Student: How does a helical minibinder fit a site where exposed aromatic and other oily side chains lie among charged groups and loop backbone? The target is a corrinoid adenosyltransferase from Gammaproteobacteria.

Target sequence: MNADQKYLKRMKAIKEKQDQKIAAADQERGITILLAGPGKGKSSSAFGMLARSLGHGHKVAVVQFLKGAMSTGEEMFFSQQDNVDWYAMGDGFTWETQNKEQDIASAKKAWAKAEALLADDRYQLVILDEITYMFKFNYLDLQPTLEALKNRPEKMNVILTGRGPKQELIDAVDTYSHILDEKHAFKAGVKAQPGIEW

Starting binder, 89 residues: QSIYLTPEQIEEMRRSVRRRLRRMERERRRSGGRGDLEEELRRFTHEAERAHEASLEAAGVSEDRIDHGMFLFARYMVTVIKRAKRELR

The two are predicted to dock like this:
Amino acid sequence: MNADQKYLKRMKAIKEKQDQKIAAADQERGITILLAGPGKGKSSSAFGMLARSLGHGHKVAVVQFLKGAMSTGEEMFFSQQDNVDWYAMGDGFTWETQNKEQDIASAKKAWAKAEALLADDRYQLVILDEITYMFKFNYLDLQPTLEALKNRPEKMNVILTGRGPKQELIDAVDTYSHILDEKHAFKAGVKAQPGIEW
Amino acid sequence: QSIYLTPEQIEEMRRSVRRRLRRMERERRRSGGRGDLEEELRRFTHEAERAHEASLEAAGVSEDRIDHGMFLFARYMVTVIKRAKRELR
Repeated sequence: MNADQKYLKRMKAIKEKQDQKIAAADQERGITILLAGPGKGKSSSAFGMLARSLGHGHKVAVVQFLKGAMSTGEEMFFSQQDNVDWYAMGDGFTWETQNKEQDIASAKKAWAKAEALLADDRYQLVILDEITYMFKFNYLDLQPTLEALKNRPEKMNVILTGRGPKQELIDAVDTYSHILDEKHAFKAGVKAQPGIEW
Repeated sequence: QSIYLTPEQIEEMRRSVRRRLRRMERERRRSGGRGDLEEELRRFTHEAERAHEASLEAAGVSEDRIDHGMFLFARYMVTVIKRAKRELR
């Protein structure tokens, strides 16, 4: 078998395997979505799906694992919506003193909230914003999160966001989007602005 | 190349933020209170984070280590800003 014949045989096998999966795709369940990468759009995409969910009358919970010093536009808007429960859980970190034990405790407190929400069948969508840093920097073990995702209500969708996700998380989610930073206005000298950066 | 801020760098960050807040407050008083201090703080913090990231890039720090360094810087900035706002009141 020459190289061209080997290539065509491999591509045919890949297509046949994909066709079998599509033909067997009859599951009606919620999915897990990981939005990662250095580019803009991770949180914006998550909150776009939040807005879409609200348009269908769904109840949504948001846990921010990292809270900035000031609110963002999406926090200001969505935290006021009747069907959104918004939890900004990043306030307990001790960055100034670099107390890792207290920072781990703060991360575990945020996770305890997220874990309770992931078990609450009132929510059709739970967003775990910037959670990937908790695993990347070893403030949280990943396994309790994977177990909670596995055991969540059948119809619940979950979105996880942040940079540098561990490969085990990438492998475990149903959808993974890696957003690249190909070009940025800041490098052209454009000042940061409301509605775009916050 | 270290991604961690030294105590001296953290203290300089505190001083820089305090000076910026005092300047912003003076400008707001001169304008009869019309300035939006919170909005200017948002712009300042975002621009400071971008400048720090650029400095790590210029120093040749790897992308993974830049992510970690930016995580730390952003968290130090939150603490510094919260303290400075309390002191302003």

Tutor: It has to cover the oily surfaces while leaving polar groups with partners. Every structure and outcome here is a model's prediction, untested by experiment.

Student: Each step mutates the incumbent, the best binder so far. What does Y76F/K85A do?

Tutor: Predicted binding is unchanged, so the starting design stays. On helix 3, F76 rests against target W95 as tyrosine does, suggesting that the hydroxyl is dispensable. Binder K85 only grazes target A69, leaving alanine little to lose.

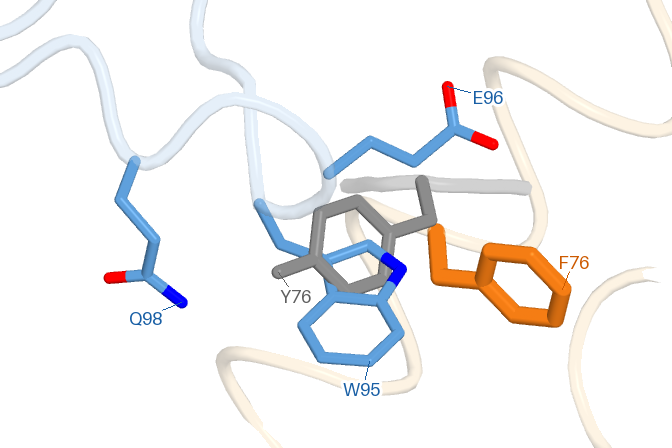
Y76F near target W95, with the old side chain gray, the new one orange and target residues blue. Here and below, any dashes link polar atoms that lie close in one sampled model; only those that persist from model to model count as bonds in the text.

Student: What about E47Q/K82R?

Tutor: It ranks about the same and is set aside. Arginine preserves position 82's salt bridge to target D91, while Q47 on helix 2 gives up only glancing contact with target K191 and A192.

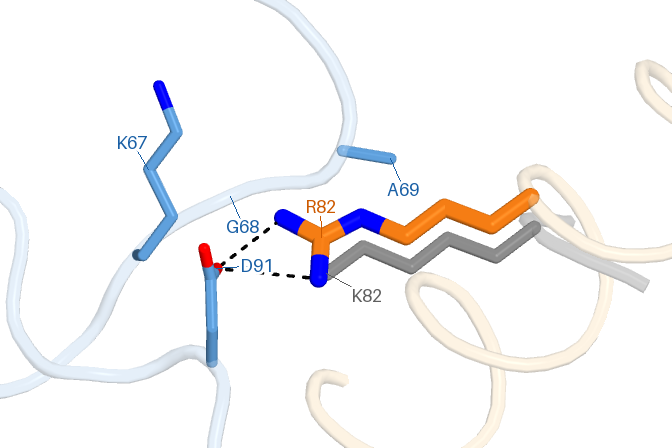
K82R with target K67, A69 and D91.

Student: And R42W/R75Y?

Tutor: Predicted affinity holds level, so neither mutation is kept. W42 retains arginine's packing against target M70 and W198 and its hydrogen bond to the S71 backbone. Y75 trades a backbone hydrogen bond at target K67 for one at F65 and adds contact with F93.

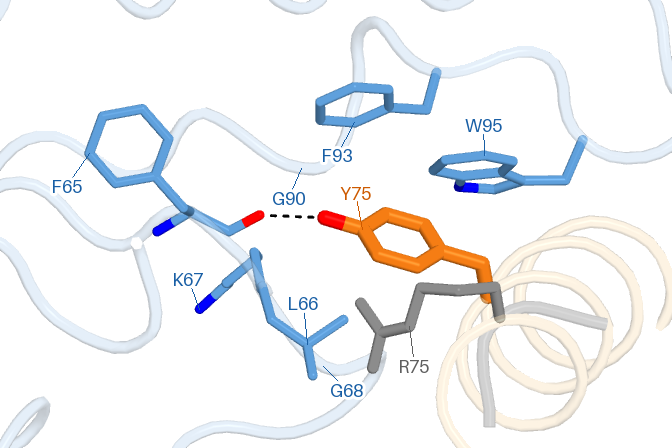
R75Y among target F65, L66, F93 and W95.

Student: How does D64Y/D67Y fare?

Tutor: Predicted binding is greatly reduced. Both helix 3 aspartates form salt bridges with target K136, and binder D67 also pairs with target R163. The variant cannot be placed reliably, so its contacts are unknown, but losing charge complementarity is a plausible cause.

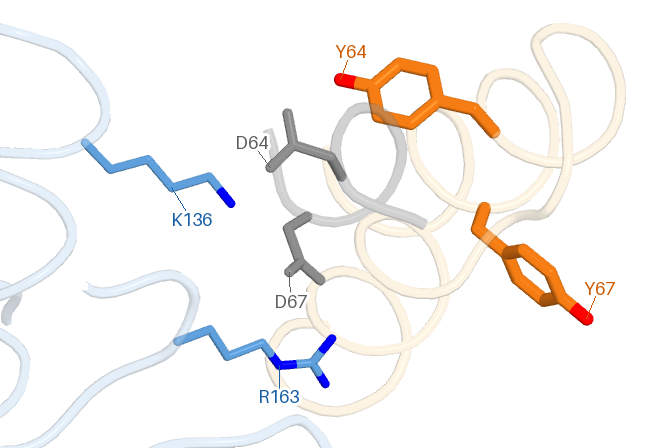
D64Y/D67Y laid onto the earlier design's pose, beside target K136 and R163.

Student: What happens with H46F/H68Y?

Tutor: The ranking hardly moves, and the incumbent stands. F46 adds target F186 to histidine's contacts, and Y68 stays against target F137 while hydrogen bonding to Y139. Losses elsewhere, including binder R14's salt bridge to target E96, may offset these additions.

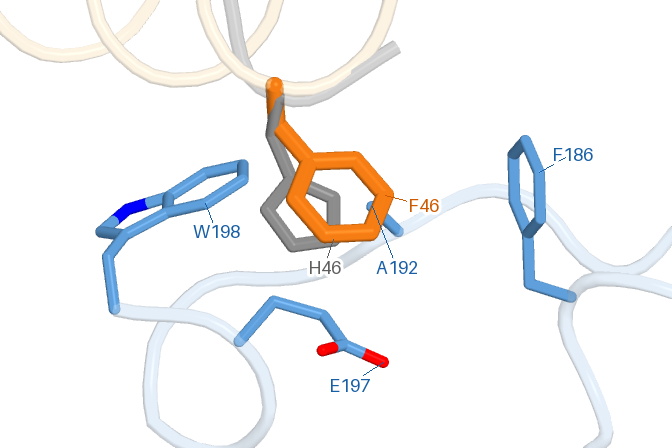
H46F with target F186, A192, E197 and W198.

Student: And E39D/R75T?

Tutor: Predicted binding is improved, making this the incumbent. On helix 2, D39 keeps glutamate's hydrogen bond and packing with target W198. T75 still touches target W95 but loses L66 and K67. Binder R43 and E47 gain packing around target A192, though the contacts don't clearly explain the improvement or assign it to either mutation.

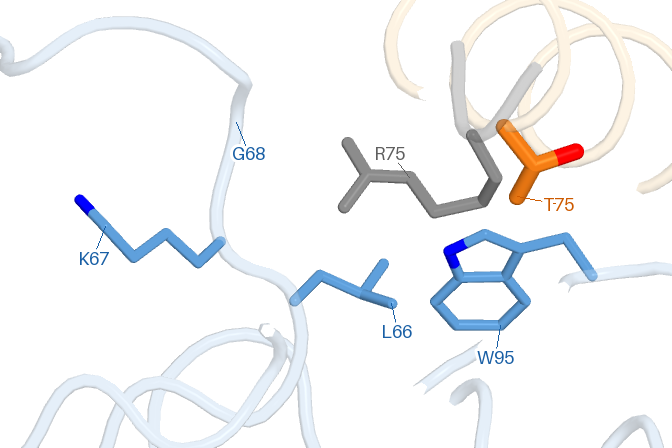
R75T near target L66, K67 and W95.

Student: What does R43Q/H46A do to that design?

Tutor: It leaves predicted affinity about the same and is not adopted. Q43 keeps the hydrogen bond to target A192's backbone but loses K191. A46 loses target W198 and a backbone hydrogen bond to E197. A new salt bridge from binder E47 to target K191 may compensate.

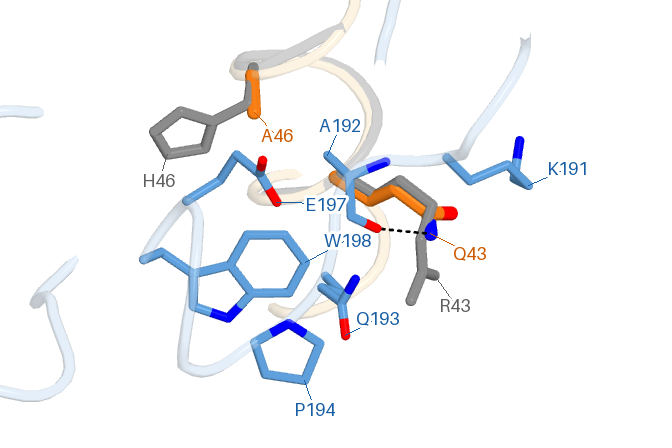
R43Q/H46A with target K191, A192, E197 and W198.

Student: How about R42F/E53W?

Tutor: That pair ranks worse. Phenylalanine still lies against target M70 and W198 but cannot supply arginine's hydrogen bond to S71. Also on helix 2, W53 forfeits a salt bridge to target R163 and finds no stable partner. The pose shifts, and either loss could contribute.

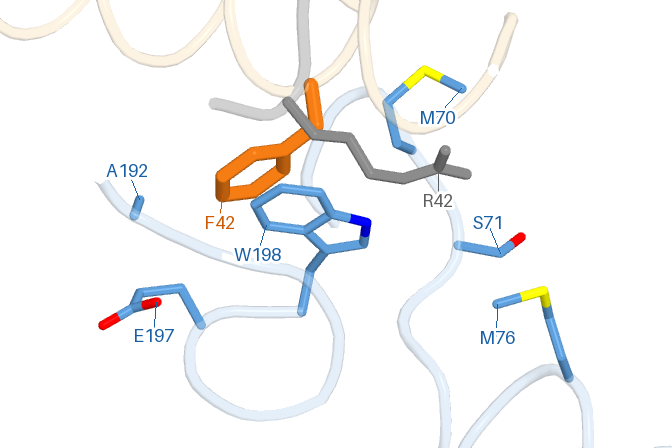
R42F beside target M70, S71 and W198.

Student: What comes of R50Y/T75R?

Tutor: It is predicted to strengthen binding and becomes the incumbent. On helix 2, R50 pairs with target E197 but sits near the positive K40. Tyrosine hydrogen bonds to both and lies against target H184 and F186, plausibly relieving repulsion while adding packing. The restored binder R75 takes new partners, touching target F93, hydrogen bonding to T94 and forming a salt bridge with D103. Either mutation, or both, could be responsible.

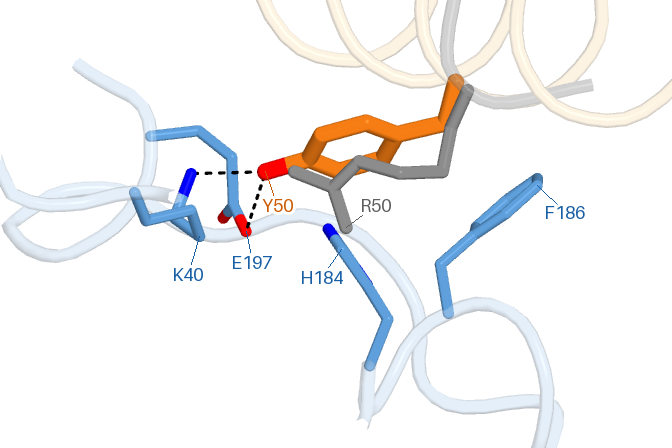
R50Y among target K40, H184, F186 and E197.

Student: And E38D/A54F?

Tutor: Predicted binding is unchanged, so the incumbent remains. D38 touches target M70 as glutamate does. F54 reaches target H184, F186 and K187, where alanine only brushes K187, but binder I10 and M13 lose target W95, perhaps cancelling the benefit.

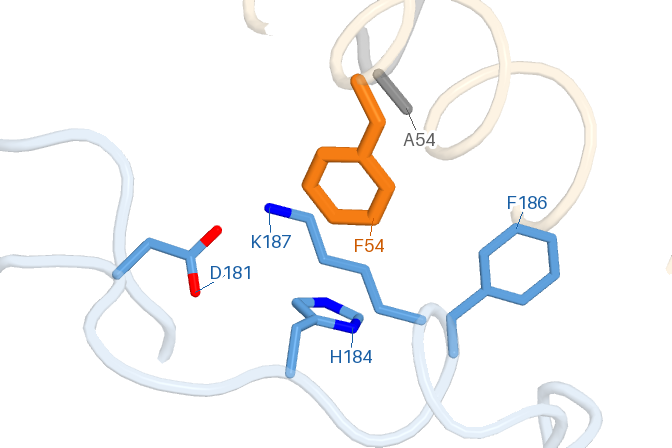
A54F with target H184, F186 and K187.

Student: What about I81V/K85Q?

Tutor: Predicted affinity is lower. The smaller V81 still meets target A69 and M70, and binder position 85 remains marginal. Elsewhere, binder I3 loses target F137 and binder A74 loses target L66, but the contacts offer no clear explanation.

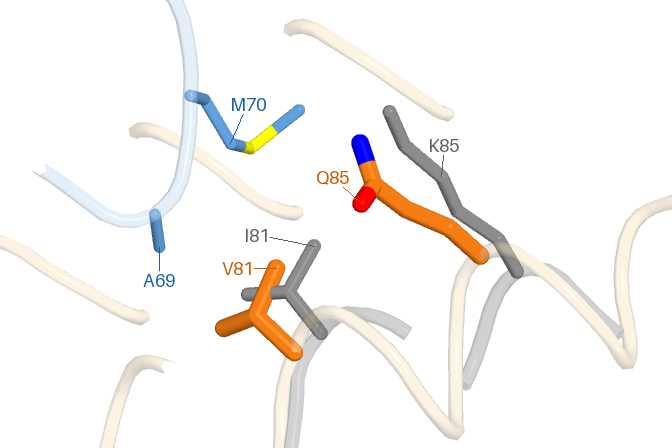
I81V/K85Q near target A69 and M70.

Student: How does R42I/E57R compare?

Tutor: It ranks far worse. I42 keeps the packing on target M70 and W198 but loses hydrogen bonding to S71. Reversing the charge at binder position 57 removes a salt bridge to target K187, and arginine fails to pair with nearby D181. Binder Y50 also loses target E197, so several polar losses may add up.

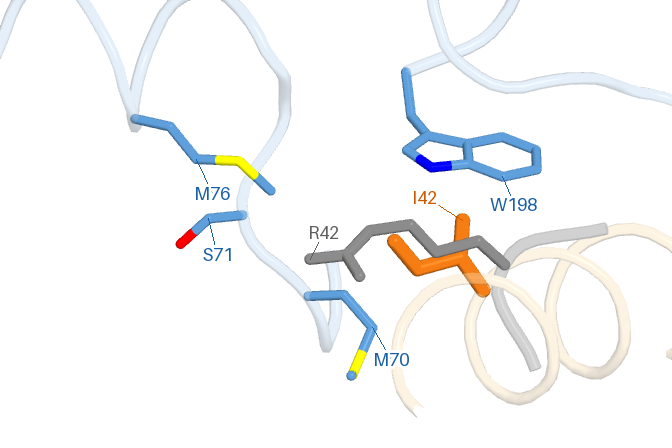
R42I with target M70, S71 and W198.

Student: And A54F/A74M?

Tutor: There is no real change in predicted binding, and neither is kept. F54 again covers target H184, F186 and K187, while M74 on helix 3 loses alanine's contact with target L66. In neither pairing does the extra aromatic packing bring a net gain.

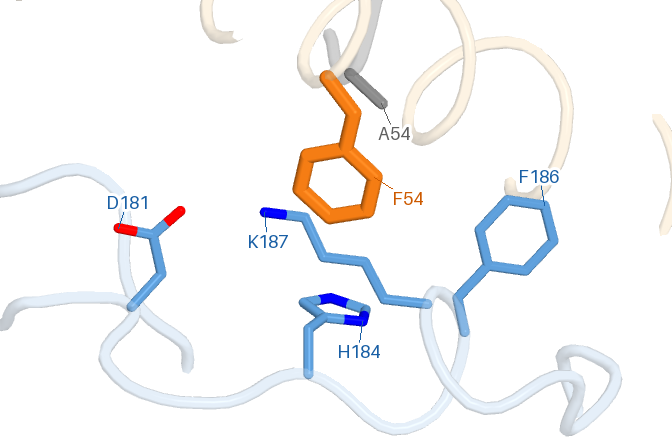
A54F beside target D181, H184, F186 and K187.

Student: What does A51V/F71P do?

Tutor: It is predicted to weaken binding sharply. V51 retains contact with target F186. Binder F71 nestles among target L66, F93, Y133, M134, F137 and Y139, whereas proline reaches only Y133 and F137. Emptying that hydrophobic pocket is the likelier cause, and proline, lacking a backbone NH, may also distort helix 3.

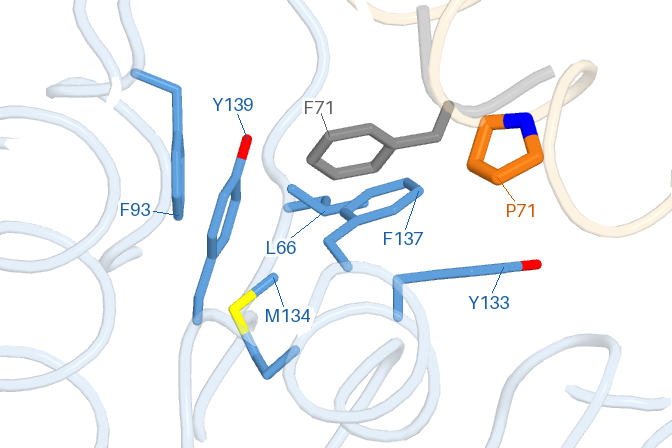
F71P among target L66, F93, Y133, M134, F137 and Y139.

Student: How about R42K/Y76P?

Tutor: Predicted binding is reduced. K42 preserves the packing and the bond to target S71's backbone, though not to its side chain. P76 loses target W95, as do binder I10 and M13 on helix 1. The missing ring or a disturbed helix 3 could matter, but lysine's share is unresolved.

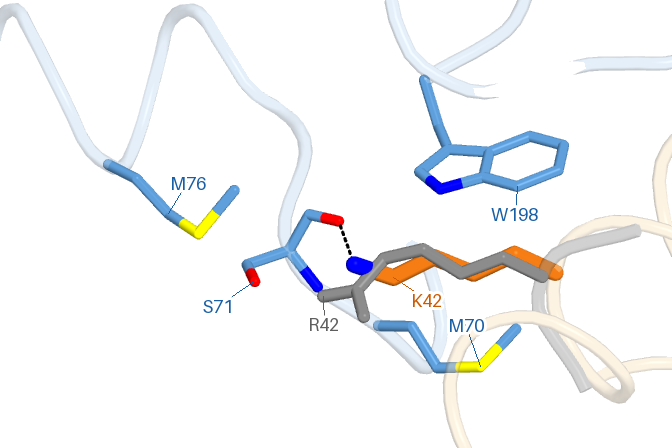
R42K near target M70, S71 and W198.

Student: And R42L/M70L?

Tutor: This variant ranks worse than the incumbent. L42 sits against target M70 and W198 without hydrogen bonding to S71. The binder's own M70 lies along target R163, which leucine scarcely reaches. Both losses may count.

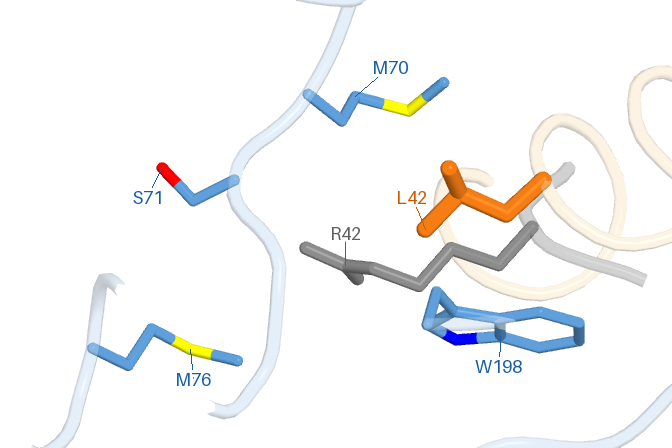
R42L beside target M70, S71 and W198.

Student: Which design is best overall?

Tutor: The incumbent from the R50Y/T75R step, which ranks far better than the start. Because position 75 returns to arginine, its net mutations are just E39D/R50Y.

Final binder: QSIYLTPEQIEEMRRSVRRRLRRMERERRRSGGRGDLEDELRRFTHEAEYAHEASLEAAGVSEDRIDHGMFLFARYMVTVIKRAKRELR

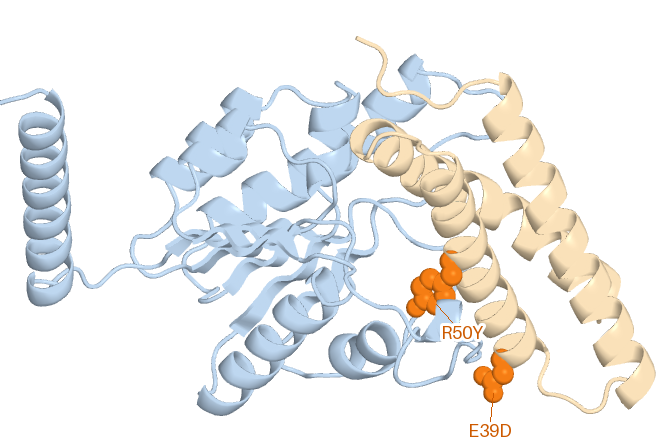
The whole final complex, with the target pale blue, the binder pale orange and the E39D/R50Y side chains as orange spheres.

Student: What does this target want from a binder?

Tutor: Mutations come in pairs here, so preferences at single positions are inferences. On binder helix 3, the predictions favor phenylalanine at 71 in the hydrophobic pocket, an aromatic ring at 76 against target W95, and acids at 64 and 67 facing target K136 and R163. Binder M70 and I81 seem worth keeping, while position 75 accepts varied side chains.

On helix 2, they favor tyrosine at 50 between target K40 and E197, alongside binder D39, and acids at 53 and 57 facing target R163 and K187. Binder position 42 appears to need both packing and a hydrogen bond donor for target S71. Arginine and tryptophan serve, while lysine remains uncertain.

The predictions argue against prolines in helix 3, stripping those acids and purely nonpolar side chains at 42. Extra aromatic contact at binder positions 46 or 54 brings no evident rise in predicted affinity.